# A Minibinder Against an ArsR Family Regulator

The starting design is a 73-residue minibinder that lays two helices against an ArsR family transcriptional regulator from Micromonosporaceae. Every structure and binding outcome here comes from prediction rather than measurement.

Target sequence, possibly a single domain: MTIPVVASRADVQVAARLFHGLAEPTRLALLTVLLDGERTVTELVRAVGASQSGVSGHLACLRSCGLVTSSPGPGRSVRYRLASTSLHTLLRAAEELLADGGHPVTLCAEQGSQYL

Starting binder: NNLSAEERDRLLDRAAAAYAKLYEVSSDKEAKDLFADLVIAIEYGQPLEAAYEKADRKLSGVAREIYDEFMAQ

Predicted starting complex, target first:
């Protein structure tokens, strides 16, 4: 009798947490802004049009999921970046999947339109 | 605050995890904003005593439980 090959339960739960972290619209918008490079918290607040507390809270959630990291910037600024360039590939695949289903979207803004 | 960069980074990781937990279990915007302000204070190296006093005074319910757990570490 051949035993079927399935992903382990632990691996499935890790992957599910990733998708859960991505499923919030403001968090997804923040990730799309970071695809074009590091941003300060002030730049992120401006880009998504939310309060600083709201943006900082979503960044904390993304940080806890391992999707972003931060470092001190010039002066007292804090700069955020994607933890991995693999997020670009993932979001591109999401665009393709949605387009295949008749729902084309753009998740990567064109150069020169970083502030939405 | 006199935390080293490493100590601050560890505290930030703990506070971010606590905030993420609060976000998942509560719809209380004021509690989430108050906790987010604590995260901001840690991240920017601001004095934490006022943020702790405000949280200790204002948080209740599940948000208070999460805060107390964070503080006990």
């Amino acid at each position: 009798m051949t035993i079927p090959v399935v992903a382990s339960r632990a691996d499935v739960q890790v992957a599910a947490r990733l998708f859960h972290g991505l499923a919030e619209p403001t968090r997804l918008a923040l990730l799309t802004v970071l695809l074009d490079g590091e941003r300060t918290v002030t730049e992120l607040v401006r880009a998504v049009g939310a309060s600083q507390s709201g943006v900082s809270g979503h960044l904390a959630c993304l940080r806890s999921c391992g999707l972003v990291t931060s470092s001190p910037g010039p002066g007292r600024s804090v700069r955020y970046r994607l933890a991995s360039t693999s997020l670009h590939t993932l979001l591109r695949a999401a665009e393709e999947l949605l387009a295949d289903g008749g729902h084309p979207v753009t998740l990567c803004a064109e150069q020169g339109s970083q502030y939405l | 605050n006199n935390l080293s960069a490493e100590e601050r980074d560890r505290l930030l990781d703990r506070a971010a995890a606590a905030y993420a937990k609060l976000y998942e279990v509560s719809s209380d915007k004021e509690a989430k904003d108050l906790f987010a302000d604590l995260v901001i204070a840690i991240e920017y190296g601001q004095p934490l005593e006022a943020a702790y006093e405000k949280a200790d005074r204002k948080l209740s319910g599940v948000a208070r439980e999460i805060y107390d757990e964070f503080m006990a570490q």

On the binder's first helix, Leu12 and Asp13 meet target Arg63, the aspartate through a salt bridge. Binder Ala16, Tyr19, Ala20 and Tyr23 cover a helical patch formed by target Gly57, His58, Ala60 and Cys61, while binder Glu24 reaches target His20. The second helix runs past target Ser53 and Ser56 to the strand bearing Val78 and Tyr80.

Each step alters the best design so far, called the parent, and is compared with it.

## The ends of the contact surface

Step 1 changes binder glutamate 24 to serine and aspartate 33 to glutamate. Glu24 hydrogen-bonds to target His20, and Asp33 grazes target Ser53. In the computational screen, the pair is predicted to weaken binding greatly, and the parent stays. No reliable complex emerges. Serine may be too short to reach the histidine, though either substitution could be responsible.

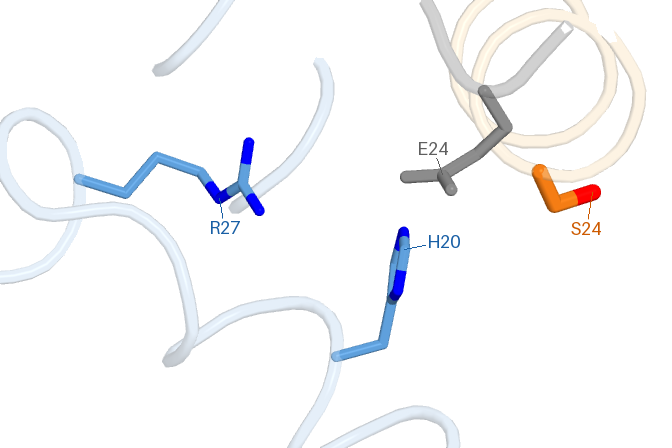
Glutamate 24 to serine near target His20 and Arg27, with the old side chain gray, the new one orange and target residues blue. In every panel, a dashed line is a polar contact in that particular model; a bond that most other predictions lack is treated as absent in the text.

Step 2 changes binder alanine 5 to leucine and tyrosine 44 to leucine. Ala5 has no lasting contact, while Tyr44 rests against target Arg76 and Val78. Should both be adopted, the target is expected to be held far more tightly, so this becomes the parent.

Leu5 now meets target Pro72, whereas Leu44 only brushes target Gln52, Arg76 and Ser77. Binder Arg8 gains a hydrogen bond to the backbone of target Arg76, binder Ile40 reaches target Ser53, and binder Glu43 reaches target Val41. Binder Asp37 loses its bond to target Ser53. A new hydrophobic contact and a less bulky residue beside the loop may both help, but their shares cannot be separated.

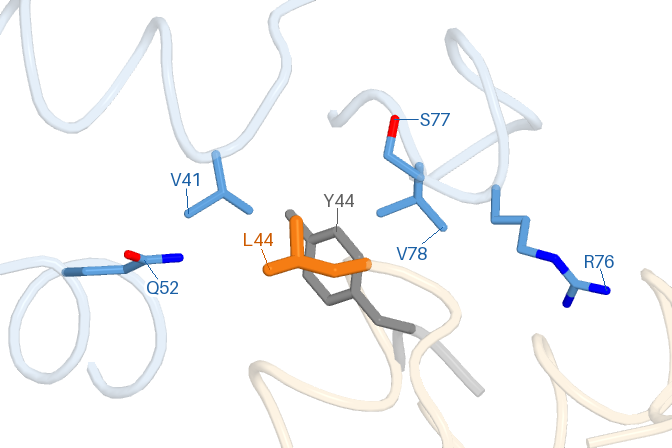
Tyrosine 44 to leucine, with target Val41, Gln52, Arg76, Ser77 and Val78.

Step 3 changes binder aspartate 9 to valine and alanine 36 to glycine. In this parent, Asp9 forms a salt bridge with target Arg63, and Ala36 touches target Ser53. What of this pair? It hurts predicted binding badly and is dropped. The binder has no dependable placement. Valine cannot pair with a positive charge, and glycine tends to loosen helices, so both are plausible causes.

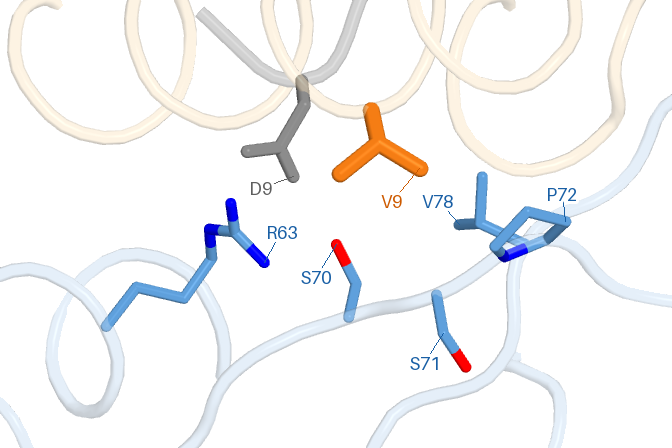
Aspartate 9 to valine, with target Arg63, Ser70, Ser71, Pro72 and Val78.

Step 4 changes binder arginine 8 to histidine and leucine 44 to phenylalanine. Arg8 hydrogen-bonds to the backbone of target Arg76 and Ser77, residues that Leu44 skims along with Gln52. The predicted effect is much weaker binding, and the parent stands. The docking becomes uncertain. Histidine lacks arginine's reach toward backbone carbonyls, and the phenyl ring may crowd the loop.

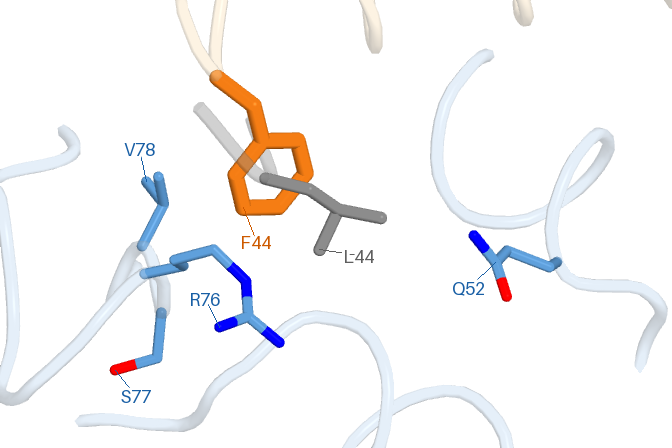
Leucine 44 to phenylalanine, with target Gln52, Arg76, Ser77 and Val78.

## The central helices and their flanks

Step 5 changes binder alanine 17 to leucine and tyrosine 19 to leucine. Ala17 just reaches target Ser64, and Tyr19 covers target Gly57, Ala60 and Cys61. If we introduce both, we see far looser predicted binding, so neither is kept. No trustworthy arrangement is found. Glycine and alanine leave a shallow surface, which a flat ring may cover better than a branched chain, although the extra bulk at 17 could also interfere.

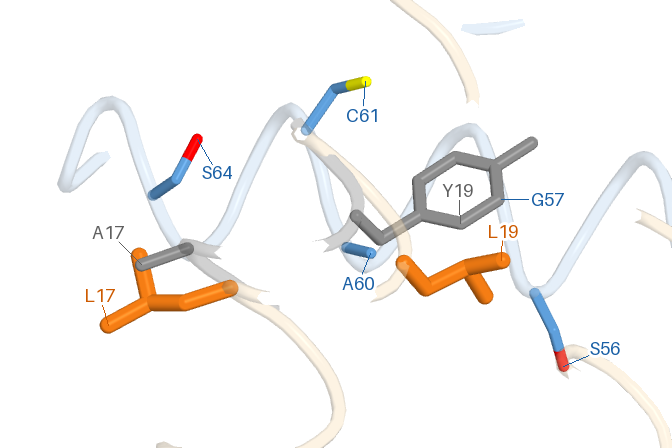
Tyrosine 19 to leucine and alanine 17 to leucine, with target Ser56, Gly57, Ala60, Cys61 and Ser64.

Step 6 changes binder isoleucine 42, which has no regular contact with the target, to valine. The screen predicts a large loss of binding, and isoleucine remains. Valine makes no regular contact either, so the interface offers no explanation. The smaller side chain might disturb the binder's own packing.

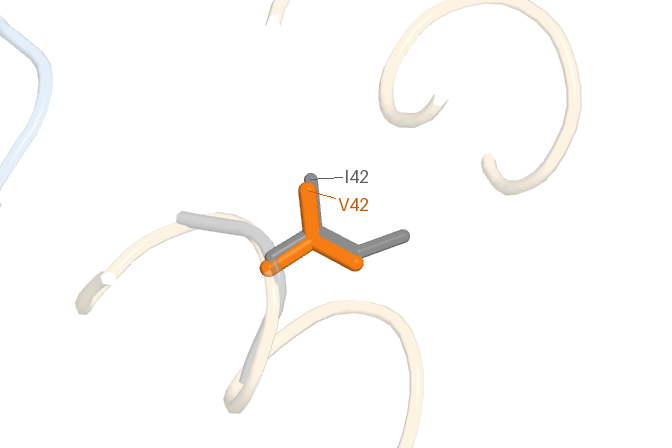
Isoleucine 42 to valine, with no target residue near enough to draw.

Step 7 changes binder isoleucine 40 to leucine and glutamate 43 to isoleucine. Ile40 lies against target Gln52, Ser53 and Ser56. Glu43 touches target Val41, Val78 and Tyr80, hydrogen-bonds to Ser56 and Tyr80, and shares a backbone-to-backbone bond with Val78. With these adopted, the target is expected to be held far more weakly, and they are set aside. The complex cannot be modelled with confidence. Isoleucine's side chain cannot accept bonds from hydroxyl groups, a likely cost, though the reshaping at 40 may contribute.

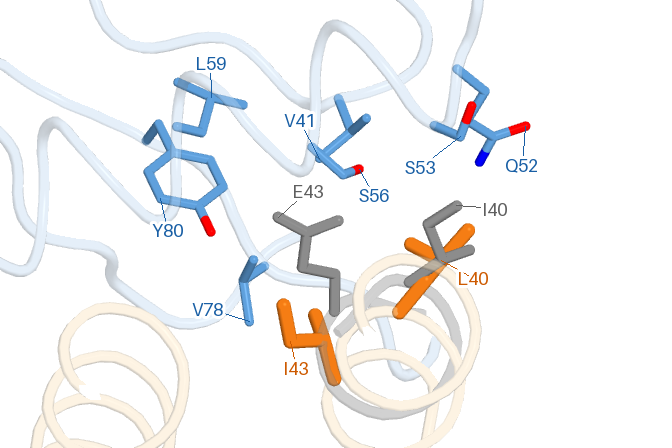
Glutamate 43 to isoleucine and isoleucine 40 to leucine, laid onto the parent's pose, with target Val41, Gln52, Ser53, Ser56, Leu59, Val78 and Tyr80.

Step 8 changes binder glutamine 46, a loop residue without a persistent target contact, to leucine. This substitution sharply harms predicted binding and is not retained. Leucine gains no contact, and the cause of the loss is unclear.

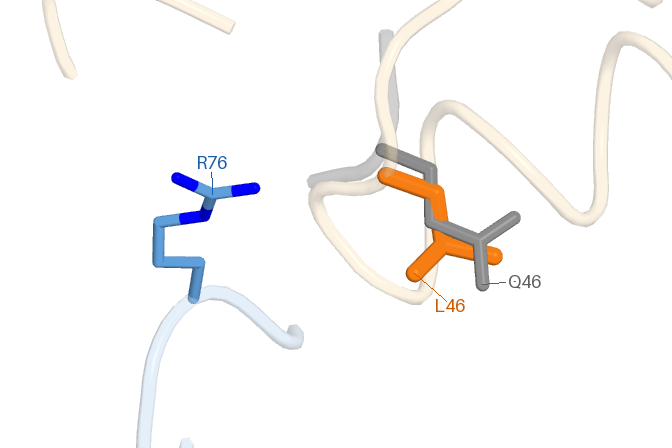
Glutamine 46 to leucine, with target Arg76.

Step 9 changes binder alanine 16 to histidine and leucine 44 to tryptophan. Ala16 sits against target Ala60 and Arg63, while Leu44 lightly meets target Gln52, Arg76 and Ser77. The expected result is that binding gets much weaker, leaving the parent in place. No convincing bound structure appears. Either ring could hold the surfaces apart. Both aromatic replacements of Leu44 have now fared poorly, though neither was tried alone.

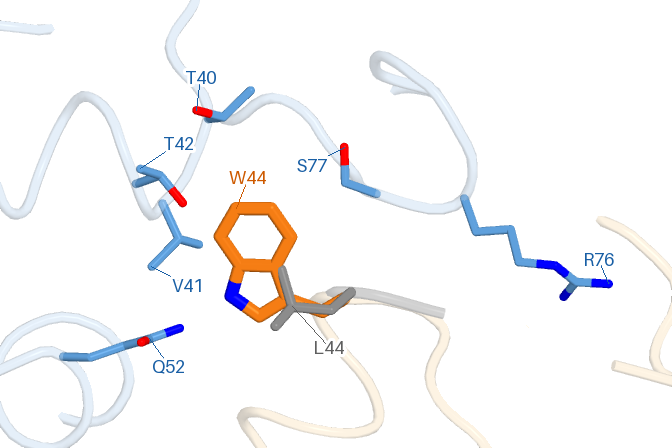
Leucine 44 to tryptophan, laid onto the parent's pose, with target Thr40, Val41, Thr42, Gln52, Arg76 and Ser77.

Step 10 changes binder lysine 29, on the second helix and not in sustained contact with the target, to glutamate. Introducing it gives far looser binding in the prediction, so lysine stays. Glutamate also remains out of contact. The charge reversal might act indirectly, but the contacts do not account for the result.

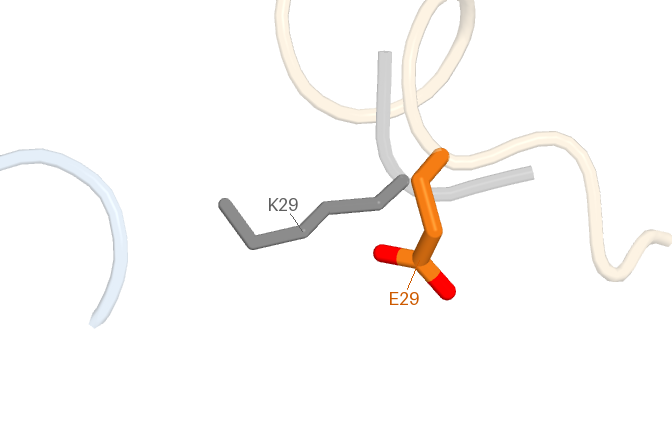
Lysine 29 to glutamate, with no target residue near enough to draw.

## The patch around target Ala60 and Cys61

Step 11 changes binder alanine 16 to threonine and tyrosine 19 to phenylalanine. Ala16 contacts target Ala60 and Arg63, and Tyr19 spans target Gly57, Ala60 and Cys61. In the screen, the pair is predicted to weaken binding severely and is discarded. The binder's position is left unresolved. Threonine's branch may fit poorly in a close helical contact, or the tyrosine hydroxyl may matter, although no bond from it to the target is seen.

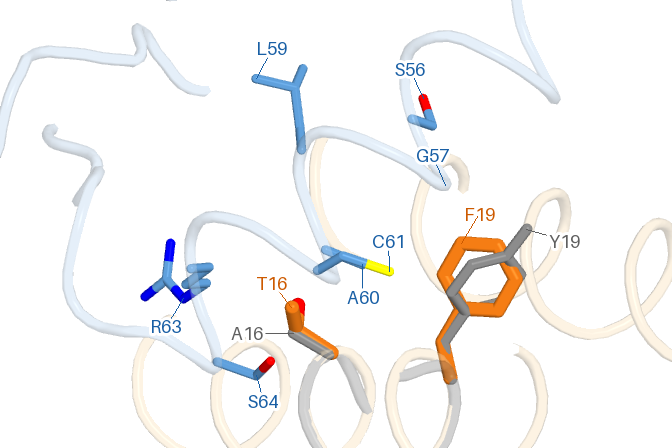
Tyrosine 19 to phenylalanine and alanine 16 to threonine, laid onto the parent's pose, with target Ser56, Gly57, Leu59, Ala60, Cys61, Arg63 and Ser64.

Step 12 changes binder tyrosine 23 to tryptophan and glutamate 24 to arginine. Tyr23 leans on target Cys61, and Glu24 bonds to target His20. Should these be adopted, the target is expected to be held more weakly, so the parent continues. The binder docks differently, with Trp23 against target Ser71 and Pro72 and Arg24 making no consistent contact. A larger ring, the loss of the histidine's partner, or both may disfavor the original arrangement.

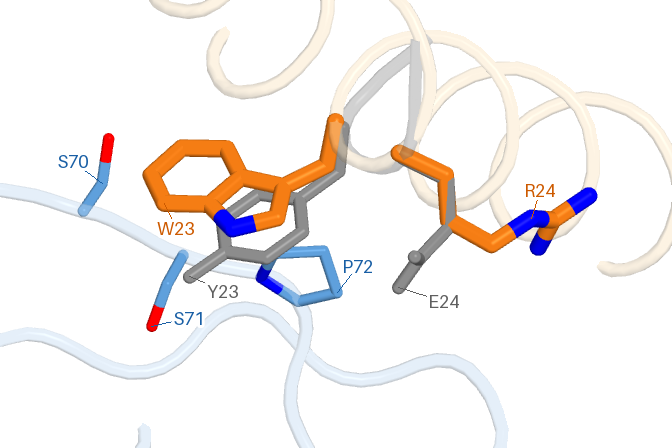
Tyrosine 23 to tryptophan and glutamate 24 to arginine, the old binder laid onto the new pose, with target Ser70, Ser71 and Pro72.

Step 13 changes binder tyrosine 19 to asparagine and isoleucine 40 to alanine. Tyr19 lies over target Gly57, Ala60 and Cys61, and Ile40 over target Gln52, Ser53 and Ser56. As for this combination, it hurts predicted binding greatly and is rejected. No credible docking results. Both side chains shrink, which probably removes contact surface from both binder helices at once.

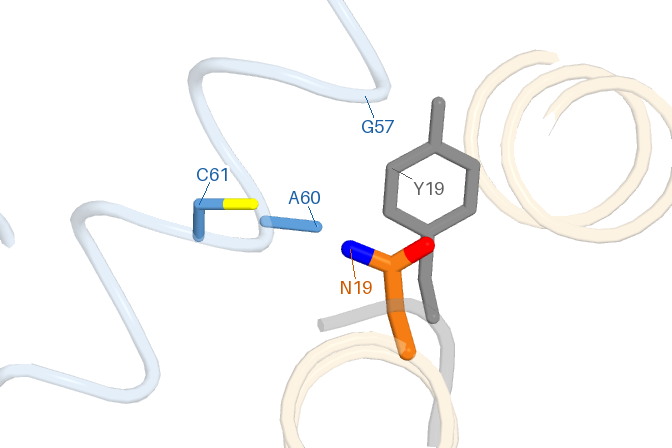
Tyrosine 19 to asparagine, with target Gly57, Ala60 and Cys61.

Step 14 changes binder alanine 20, which touches target Cys61, to tyrosine. The predicted effect is far weaker binding, and alanine is kept. The model finds no secure fit. Where a methyl group already reaches the target, there is probably no room for an aromatic ring.

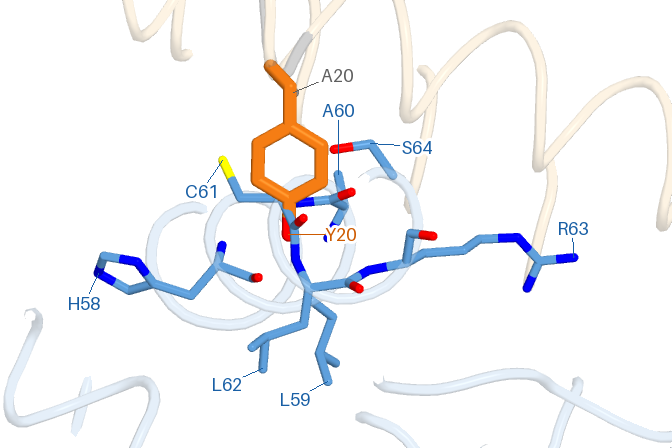
Alanine 20 to tyrosine, laid onto the parent's pose, with target His58, Leu59, Ala60, Cys61, Leu62, Arg63 and Ser64.

## The surroundings of target Ser56 and Arg63

Step 15 changes binder glutamate 43 to methionine. Glu43 nestles against target Val41, Val78 and Tyr80, with hydrogen bonds to Ser56, Tyr80 and the Val78 backbone. If we introduce methionine, predicted binding becomes much looser, and the parent is unchanged. No well-defined complex forms. Methionine offers similar length without a carboxylate, suggesting that this site needs hydrogen-bond acceptors as well as packing. The isoleucine result in step 7 fits that reading.

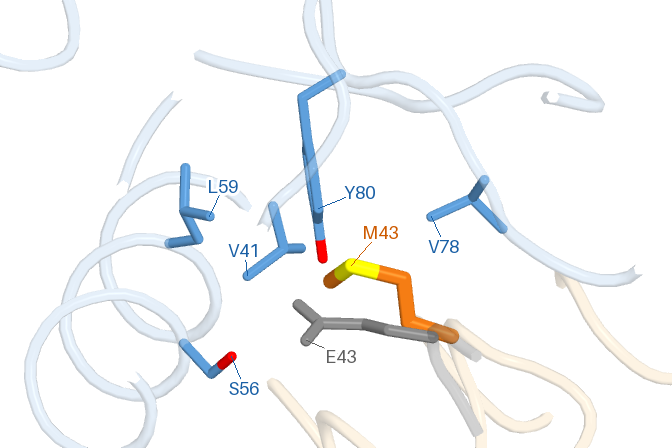
Glutamate 43 to methionine, laid onto the parent's pose, with target Val41, Ser56, Leu59, Val78 and Tyr80.

Step 16 changes binder arginine 10 to lysine and alanine 16 to serine. Arg10 has no stable target contact, and Ala16 abuts target Ala60 and Arg63. The screen predicts stronger binding, and this becomes the parent. Lys10 stays out of contact, Ser16 keeps alanine's neighbors, and binder Arg8 now touches target Val78. Serine may be small enough to fit where histidine and threonine may not. The contacts do little to explain the gain, and neither substitution can be credited alone.

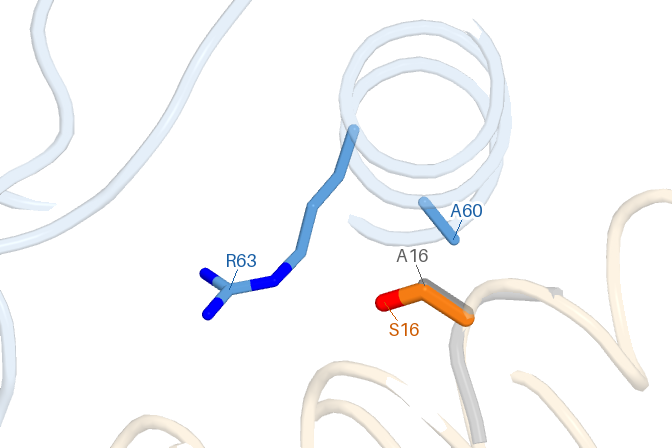
Alanine 16 to serine, with target Ala60 and Arg63.

Step 17 changes binder isoleucine 40, which lies against target Gln52, Ser53 and Ser56, to asparagine. Should it be adopted, the target is expected to be held more tightly, and it is carried forward. Asn40 still touches target Gln52 and now hydrogen-bonds to target Ser56. Binder Asp37 regains its bond to target Ser53 and binder Val39 meets target Ala60, while binder Arg8 loses its bond to the backbone of target Ser77. An amide probably suits this polar patch better than a hydrocarbon; the leucine and alanine tried earlier offer no such side-chain bond.

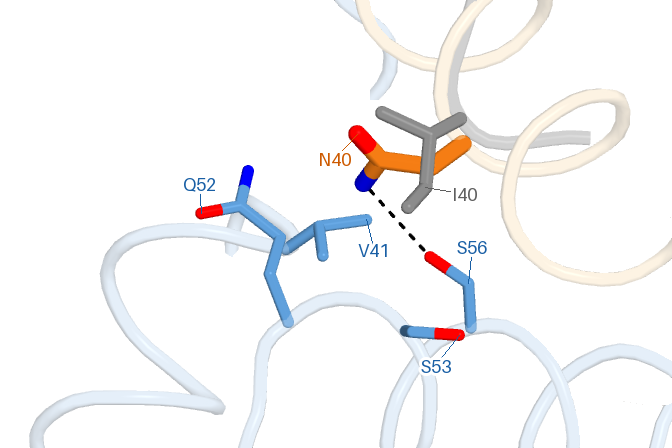
Isoleucine 40 to asparagine, with target Val41, Gln52, Ser53 and Ser56.

## What the target wants

The best design comes from step 17 and carries binder Leu5, Lys10, Ser16, Asn40 and Leu44. Its interface is modelled confidently, and its predicted binding is far better than that of the starting design.

Final binder: NNLSLEERDKLLDRASAAYAKLYEVSSDKEAKDLFADLVNAIELGQPLEAAYEKADRKLSGVAREIYDEFMAQ

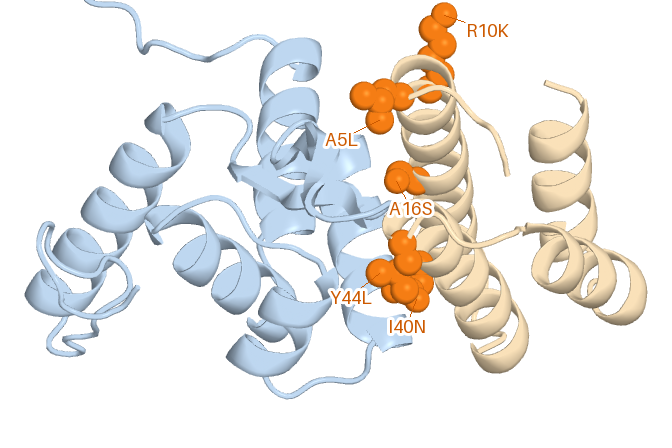
The final complex, with the target pale blue, the binder pale orange and side chains that differ from the start as orange spheres.

On the binder's first helix, the predictions favor small residues at 16 and 20 and tyrosines at 19 and 23, over the shallow patch around target Ala60 and Cys61. Target Arg63 is met by binder Asp9 and Asp13, with Leu12 alongside. At the edges, binder Leu5 covers target Pro72, Arg8 bonds to the target's loop backbone, and Glu24 bonds to target His20.

On the second helix, they favor hydrogen-bonding side chains: binder Asp37 for target Ser53, Asn40 for target Ser56, and Glu43 for target Ser56 and Tyr80. Binder position 44 appears to suit leucine better than an aromatic ring.

Single substitutions give the firmest guidance: prefer asparagine to isoleucine at binder position 40, and avoid bulk at 20 or a nonpolar side chain at 43. Most other preferences rest on paired substitutions or modelled contacts. The predictions also favor keeping binder Lys29, Ile42 and Gln46, whose replacement is costly even though they make no lasting contact with the target.